The binder covers a surface built from several strands of its target and the loops around them, where aromatic side chains lie among many charged ones. The target is an RNA 2',3'-cyclic phosphodiesterase from Streptomycetaceae, and the binder is a nanobody that reaches it with all three CDR loops.

Target sequence: MRLFAAVLPPPAATVELAAAVAPLHALPGADQLTWTGRAGWHFTLAFYGEVEPETLPELYTRLGRAAHRNGAFQLRLKGGGTFSNRVLWAGASGGLPPMRRLAESAAAAGRRAGVSMEQHRVYTPHLTIARNRTDIDLAPYAAALATFEGQAWRAGELSLVRSNPPQPGVPGARPRYDTLTSWPLGE

Starting nanobody: QVQLQESGGGLVQPGGSLRLSCTASESILSFDAMGWYRQISGKERELVARIFIVTGRTDYSDSVKGRFTITRDNTKNTVYLQMNSLKRGDTAVYYCNAERDNDGLFSDIWGQGTQVTVSS

Predicted structure:
């Protein structure tokens, strides 16, 4: 299974983001982007890739420990950005230091469970809202999100999510995400 | 674990040419972009050339534009850097890079590097 650890924004936060994202669909080229559905919005903490069934029990155990050793924190959705003109994302503010520590703990849990993990860049919390496989410039899209700021919410759970990539050869196919398990963060 | 294997480095005289190759252990269609970075001694690693895998669009640093050409062969899972009109200032370790977004985590995969030396 293709797995990652995440923090999931609550419905109230996704309502605010949906309202901020809706006008972006009127920008030139919007219909050529692959938009992440609201139900798939997440902040990835660690990416495990393909995980064998025999590794799952150890990964579950270590993620549960990682969750209990990290306290809950406050987040809000804020602003927007791009990655290499390929990913349009919404940003976060608030408890970024504890969020980074939780991401480090989730990555360590994967390594200690024996997951072969890719090297990632310095952790930058972001919520992917669209992917660009064209030459359309994402800069206007990110600029339209620059003043967006949502209400604060409590990040109180660590979730393990299954990623189901878009079906090959199906036009308009989107990735699908299934939450397998969530653990409460410590207090 | 994805691997990138570089080849084609070496010693060349100013004005000469080299062609670097980078072969991925999986389909390059799984990446968002592939490219070449270089590290000149005493400096930070810098972008040389990049190709966006889906669109074929290319980016070049100003210092190599017009002299270097990045290309790909999807059937061989290989990206090439043709380096022409080489200058002494092009002496560096050249690293292949592949980048992708893994469900909201930005990842880089790096090769081990190949030395290019431009010298009389």
């Amino acid at each position: 299974m293709r797995l990652f650890a995440a923090v999931l924004p609550p419905p109230a936060a996704t309502v605010e983001l949906a309202a901020a994202v809706a006008p972006l669909h009127a920008l030139p080229g919007a219909d050529q982007l692959t938009w992440t559905g609201r139900a798939g919005w997440h902040f990835t903490l660690a990416f495990y890739g393909e995980v064998e069934p025999e590794t799952l029990p150890e990964l579950y155990t270590r993620l549960g420990r990682a969750a209990h050793r990290n306290g809950a924190f406050q987040l809000r959705l804020k602003g927007g950005g791009t990655f290499s003109n390929r990913v349009l994302w919404a940003g976060a503010s608030g408890g970024l230091p504890p969020m980074r520590r939780l991401a480090e703990s989730a990555a360590a849990a994967g390594r200690r469970a024996g997951v072969s993990m890719e090297q990632h860049r310095v952790y930058t919390p972001h919520l992917t809202i669209a992917r660009n496989r064209t030459d359309i410039d994402l800069a206007p899209y990110a600029a339209a999100l620059a003043t967006f700021e949502g209400q604060a919410w409590r990040a109180g759970e660590l979730s393990l999510v299954r990623s189901n990539p878009p079906q090959p050869g199906v036009p308009g196919a989107r990735p699908r995400y299934d939450t397998l398990t969530s653990w409460p963060l410590g207090e | 674990q994805v691997q990138l294997q570089e080849s084609g480095g070496g010693l060349v005289q100013p004005g000469g040419s080299l062609r670097l190759s980078c072969t991925a252990s999986e389909s390059i269609l799984s990446f968002d972009a592939m490219g070449w970075y270089r590290q000149i001694s005493g400096k930070e690693r810098e972008l040389v050339a990049r190709i966006f895998i889906v669109t074929g669009r290319t980016d070049y640093s100003d210092s190599v534009k017009g002299r270097f050409t990045i290309t790909r062969d999807n059937t061989k899972n290989t990206v090439y850097l043709q380096m022409n009109s080489l200058k002494r200032g092009d002496t560096a370790v050249y690293y292949c890079n592949a980048e992708r977004d893994n469900d909201g985590l930005f990842s880089d995969i790096w090769g081990q590097g190949t030395q290019v030396t431009v010298s009389s």

All structures and binding effects here are computed by a model, not measured. Numbering runs sequentially along each chain and follows no antibody scheme. Residues written like R86 are the target's unless marked as the binder's, while position numbers refer to the binder. Each round modifies the best design so far, called the incumbent.

Round 1 makes three substitutions: V to E at position 54 in CDR2, and L to Y at position 105 and F to Y at position 106 in CDR3. Predicted affinity for the target improves. The glutamate keeps valine's contact with R133 and adds a salt bridge. The tyrosine at 105 stays against A46 and F47 but trades H120 and Y123 for T44 and L45. The one at 106 keeps F83, leaves R121 and H126, and hydrogen-bonds to S84. We cannot divide the credit, and all three enter the incumbent.

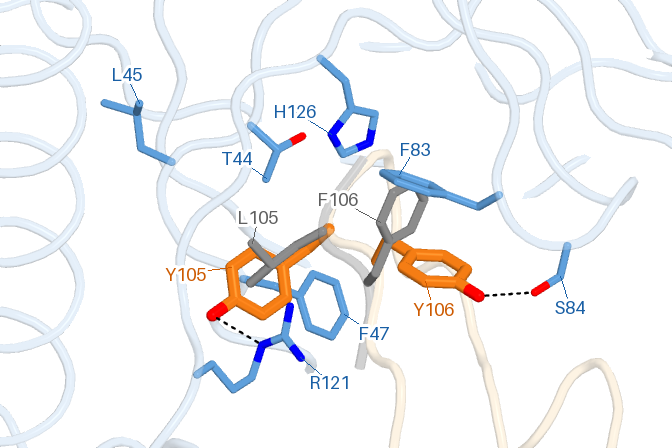
L to Y at position 105 and F to Y at position 106, near F47, F83 and S84, with old side chains gray, new ones orange and target residues blue. In every panel, a dashed line is a polar contact in that particular model; a bond that most other predictions lack is treated as absent in the text.

Round 2 substitutes R to K at position 57 in CDR2. The model reports essentially unaltered binding. Both side chains are long and positive, and both rest against D135, so they appear interchangeable here. Arginine stays.

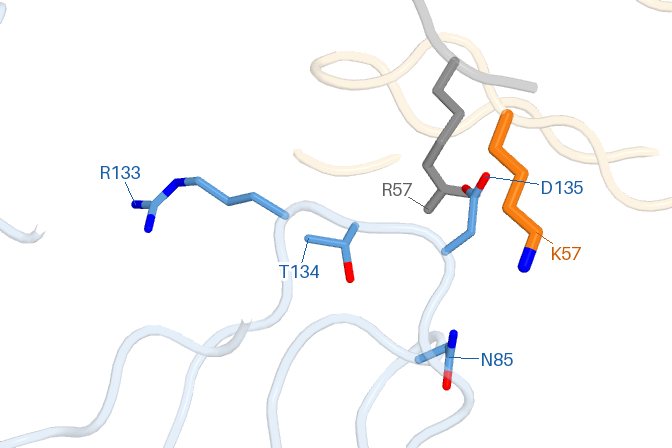
R to K at position 57, with R133, T134 and D135.

Round 3 changes three neighbors in CDR3: D to W at position 101, N to W at position 102 and D to M at position 103. Under these substitutions, predicted affinity moves sharply downward, and the model cannot place the binder reliably. In the incumbent, position 101 forms a salt bridge with R131 and position 102 a hydrogen bond with R2. Position 103 pairs with R2 and hydrogen-bonds to S163 and Y177. Large hydrophobic groups probably cannot stand in for this polar network, though no single change can be blamed.

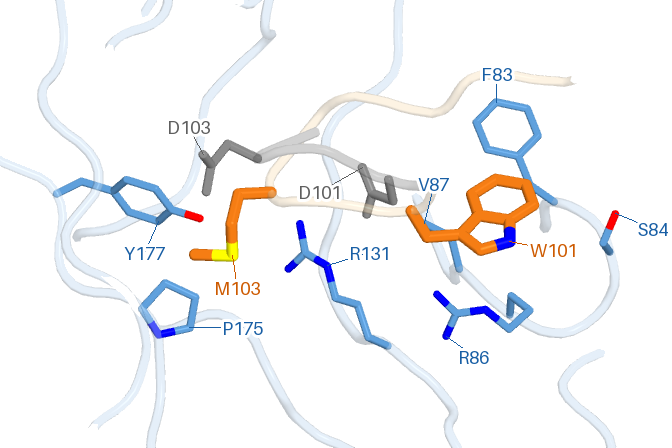
D to W at position 101 and D to M at position 103, overlaid on the incumbent's pose near R86, R131 and Y177.

Round 4 substitutes E to L at position 99 in CDR3. The modelled interaction suffers badly. Glutamate hydrogen-bonds to S84, whereas leucine only grazes it. The likely cost is putting an uncharged, greasy group in a polar spot near R86, and a new hydrogen bond from the binder's Q1 to Q119 does not compensate.

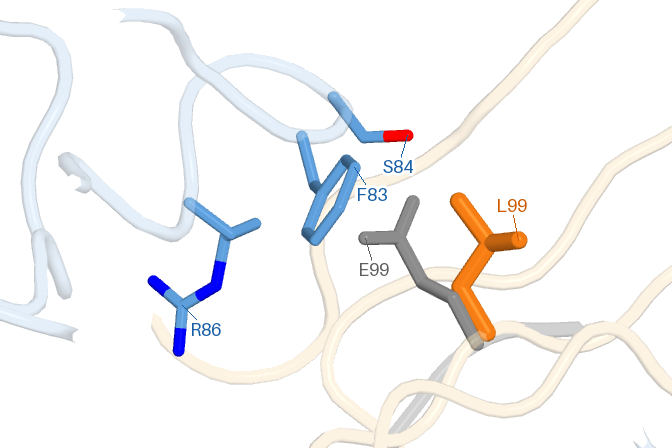
E to L at position 99, with F83, S84 and R86.

Round 5 substitutes E to D at position 99. The variant's predicted grip is tighter than before. The shorter acid gives up S84 to lie against R86 and form a salt bridge, while the binder's A33 and R50 also gain contact with that arginine. Taken with the leucine result, this suggests that a well-placed negative charge matters more than the bond to S84. Aspartate is carried forward.

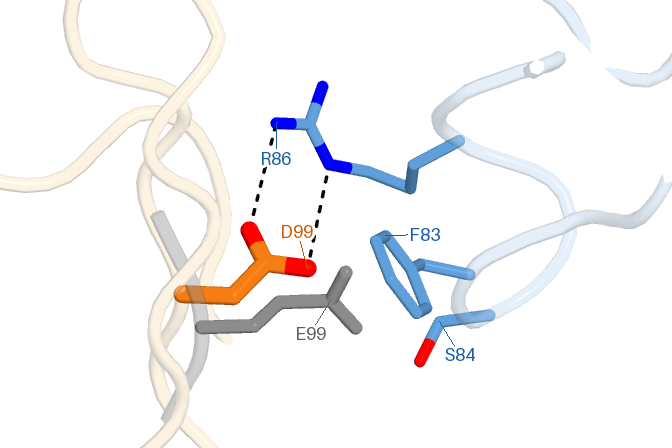
E to D at position 99, with F83, S84 and R86.

Round 6 substitutes F to G at position 52 in CDR2. Should the binder carry it, affinity is expected to fall steeply. The ring lies against R86 and R133, and glycine makes no lasting contact. Positions 50 and 99 also lose packing against R86, despite some new contacts in CDR3. Aromatic rings pack well on arginines, and this one may also brace its neighbors.

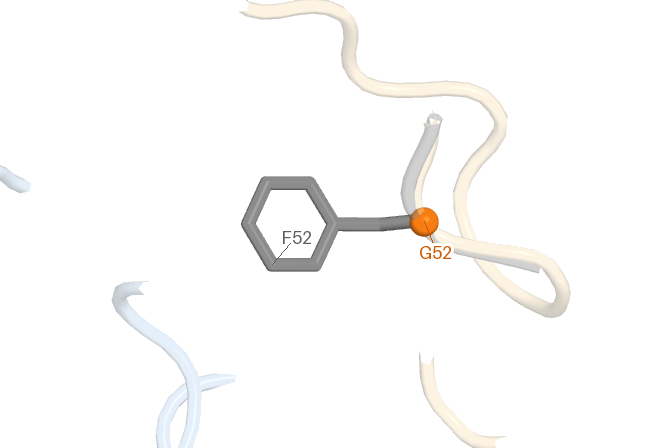
F to G at position 52, with the incumbent overlaid on the variant's pose and no target residue near enough to draw.

Round 7 combines D to I at position 32 in CDR1 with R to T at position 57. Computed affinity improves. Isoleucine replaces a salt bridge to R86 with nonpolar packing, while threonine keeps arginine's contact with T134 but drops the salt bridge it had by now formed with D135. The binder's F52 gains contact with D135. Neither salt bridge seems indispensable, but the gain cannot be assigned to either change. Both join the incumbent.

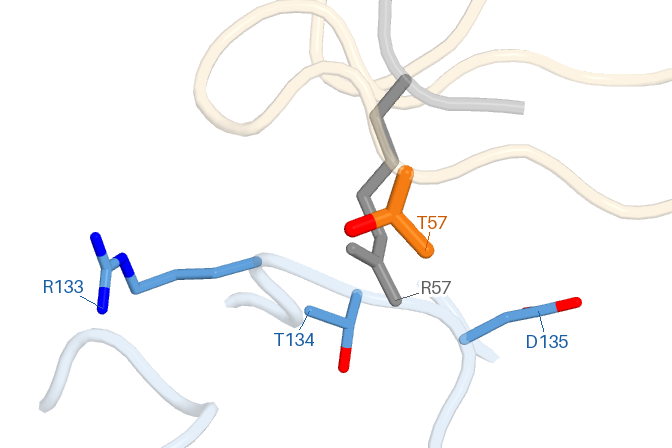
R to T at position 57, with R133, T134 and D135.

Round 8 substitutes T to V at position 55 in CDR2. The model predicts severely impaired binding. Valine has nearly the same shape and still touches R133, but it lacks the hydroxyl that hydrogen-bonds to that residue's backbone. With so little else altered, the lost bond is the likely cause.

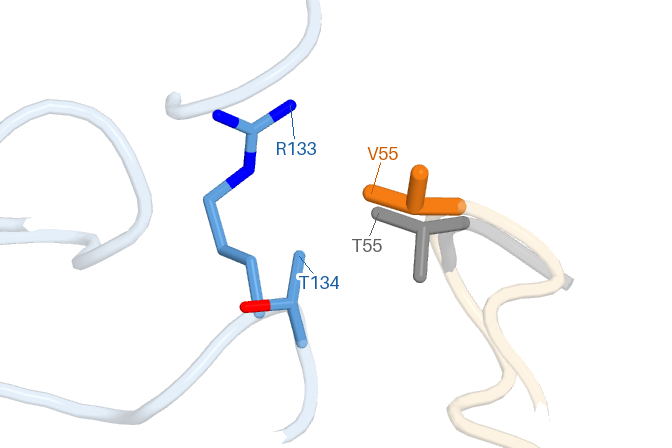
T to V at position 55, with R133 and T134.

Round 9 substitutes Y to F at position 106, restoring the starting residue. Under this change, predicted affinity moves far downward. The ring still meets F83 and V87 but can no longer hydrogen-bond to S84, and positions 55 and 57 lose packing against R133 and T134. The hydroxyl may help settle the binder as a whole, so its value need not lie in one bond.

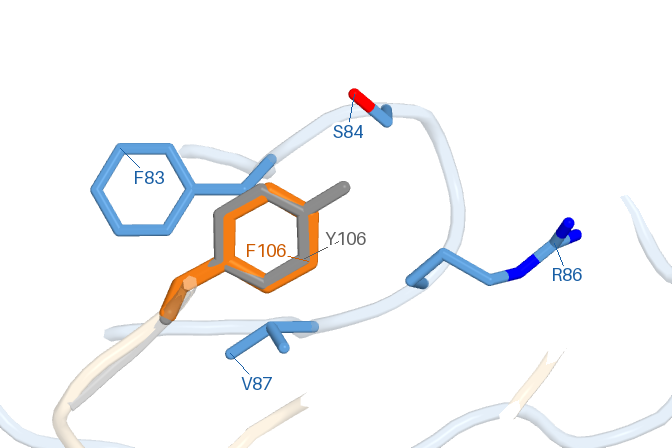
Y to F at position 106, with F83, S84 and V87.

Round 10 substitutes R to G at position 50 in CDR2. The computed interaction is largely unaffected. Arginine forms a salt bridge with D135 but also presses against the like-charged R86. Glycine does neither, so the lost attraction and the relieved repulsion plausibly cancel. The incumbent keeps arginine.

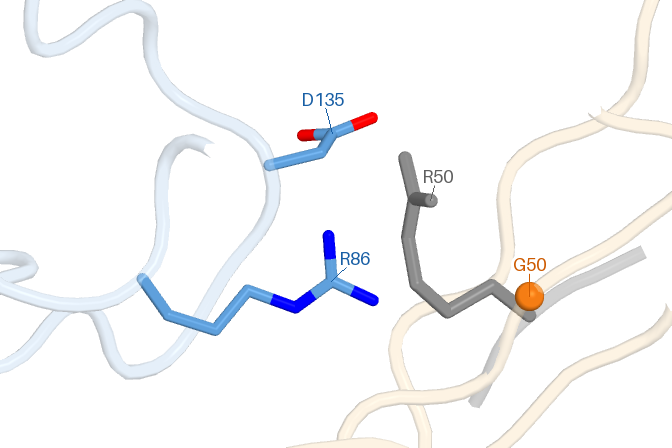
R to G at position 50, with R86 and D135.

Round 11 substitutes S to T at position 107 in CDR3. The variant's modelled grip is much looser than before. Both residues hydrogen-bond to E118, so the local contact does not explain the result. Position 50 loses its packing on R86 and position 106 its bond to S84, hinting that the added methyl group shifts the loop.

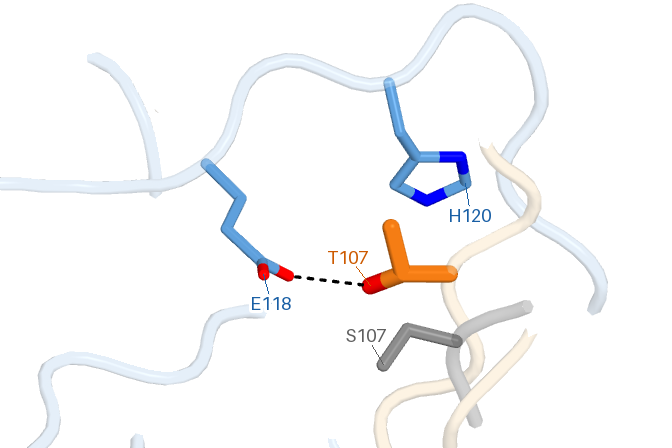
S to T at position 107, with E118 and H120.

Round 12 substitutes D to K at position 103. With lysine there, affinity is expected to fall drastically, and no dependable pose emerges. The aspartate sits against F4 and Y177, with its carboxylate held by R2, S163 and Y177 and with backbone hydrogen bonds to H42 and T44. A longer, positive side chain is probably both cramped and repelled by R2.

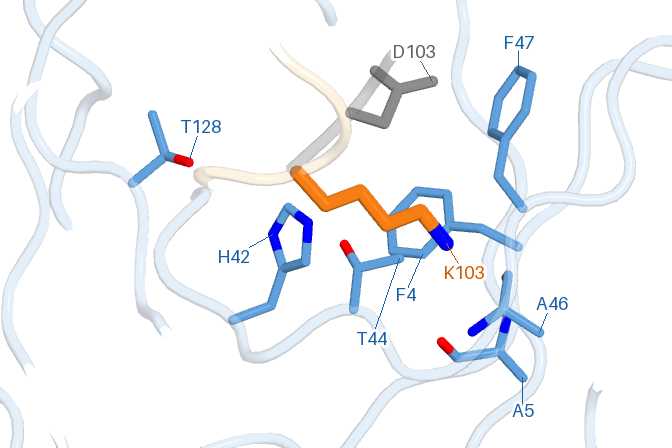
D to K at position 103, overlaid on the incumbent's pose near F4, H42 and T44.

Round 13 substitutes D to R at position 59 in CDR2. Predicted affinity improves. The aspartate lay close to another negative charge, D135. Arginine packs against that residue, forms a salt bridge with it and hydrogen-bonds to its backbone, so repulsion apparently becomes attraction. Position 55 gains contact with T134, and position 106 loses its bond to S84, which therefore seems dispensable here. Arginine enters the incumbent.

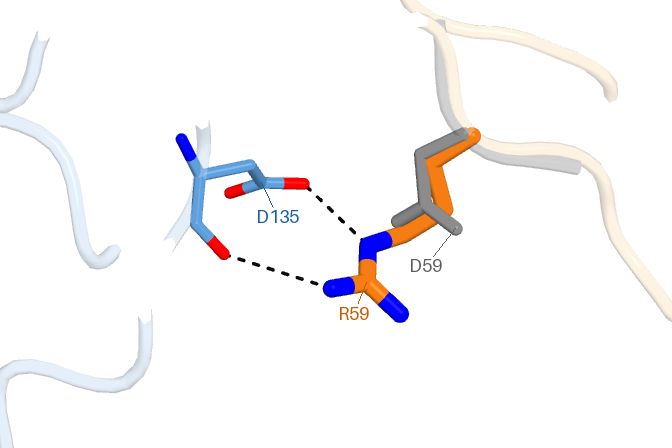
D to R at position 59, with D135.

Round 14 substitutes D to G at position 103. The model returns greatly weakened binding. The backbone hydrogen bonds to H42 and T44 survive, and position 106 regains S84, but the contacts with R2, F4, S163 and Y177 vanish. Since glycine adds neither bulk nor charge, we can infer that the aspartate side chain itself is valuable.

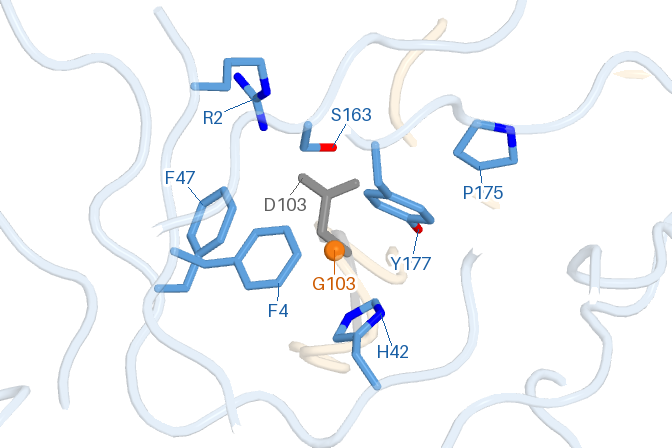
D to G at position 103, with R2, F4, S163 and Y177.

Round 15 substitutes E to W at position 54. The predicted interaction suffers. Tryptophan keeps contact with R133 and reaches P166 and P168, but it forfeits the salt bridge. Charge pairing appears to be worth more here than extra nonpolar surface, and glutamate stays.

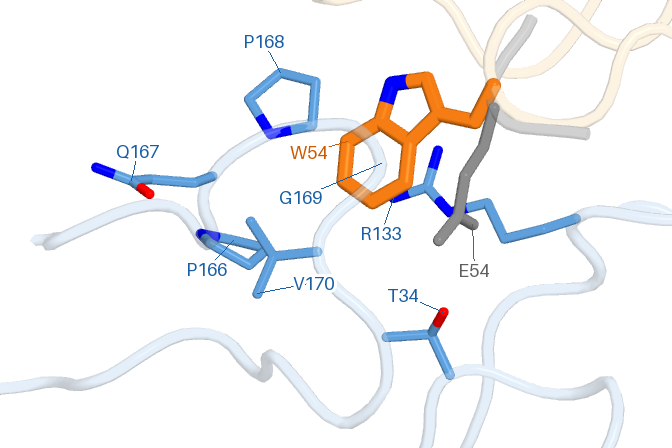
E to W at position 54, with R133, P166 and P168.

The best design is the incumbent from round 13, which has a confidently modelled interface and is predicted to bind far better than the start. It carries the binder residues I32, E54, T57, R59, D99, Y105 and Y106.

Final nanobody: QVQLQESGGGLVQPGGSLRLSCTASESILSFIAMGWYRQISGKERELVARIFIETGTTRYSDSVKGRFTITRDNTKNTVYLQMNSLKRGDTAVYYCNADRDNDGYYSDIWGQGTQVTVSS

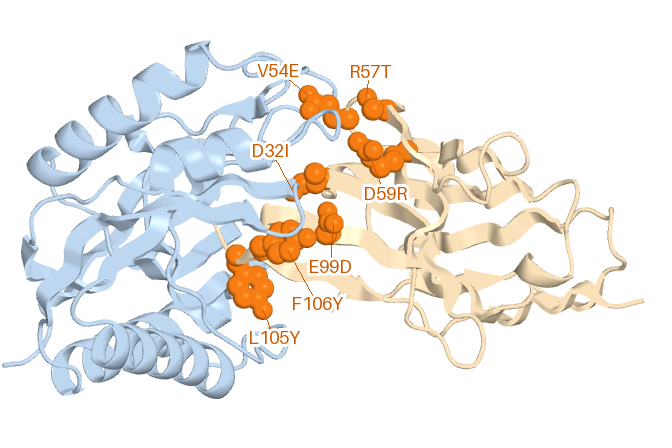
The final complex, with the target pale blue, the binder pale orange and side chains that differ from the start as orange spheres.

For this target, the predictions favor acids placed against its arginines: aspartate at position 103 for R2 and its polar neighbors, aspartate at 99 for R86, and glutamate at 54 for R133. Aspartate at 101 pairs similarly with R131, though it was never changed alone. Where the target is itself acidic, at D135, they favor arginine at 59. They also favor an aromatic ring at 52 against R86 and R133, threonine at 55 for the R133 backbone, tyrosine at 106 beside F83, and serine at 107 for E118. Positions 50 and 57 look more tolerant.

The predictions disfavor hydrophobic replacements for those acids, removing or reversing the charge at 103, and stripping the ring from 52. Even changes that look conservative call for caution, since losing a hydroxyl at 55 or 106, or adding a methyl group at 107, brings a large predicted loss.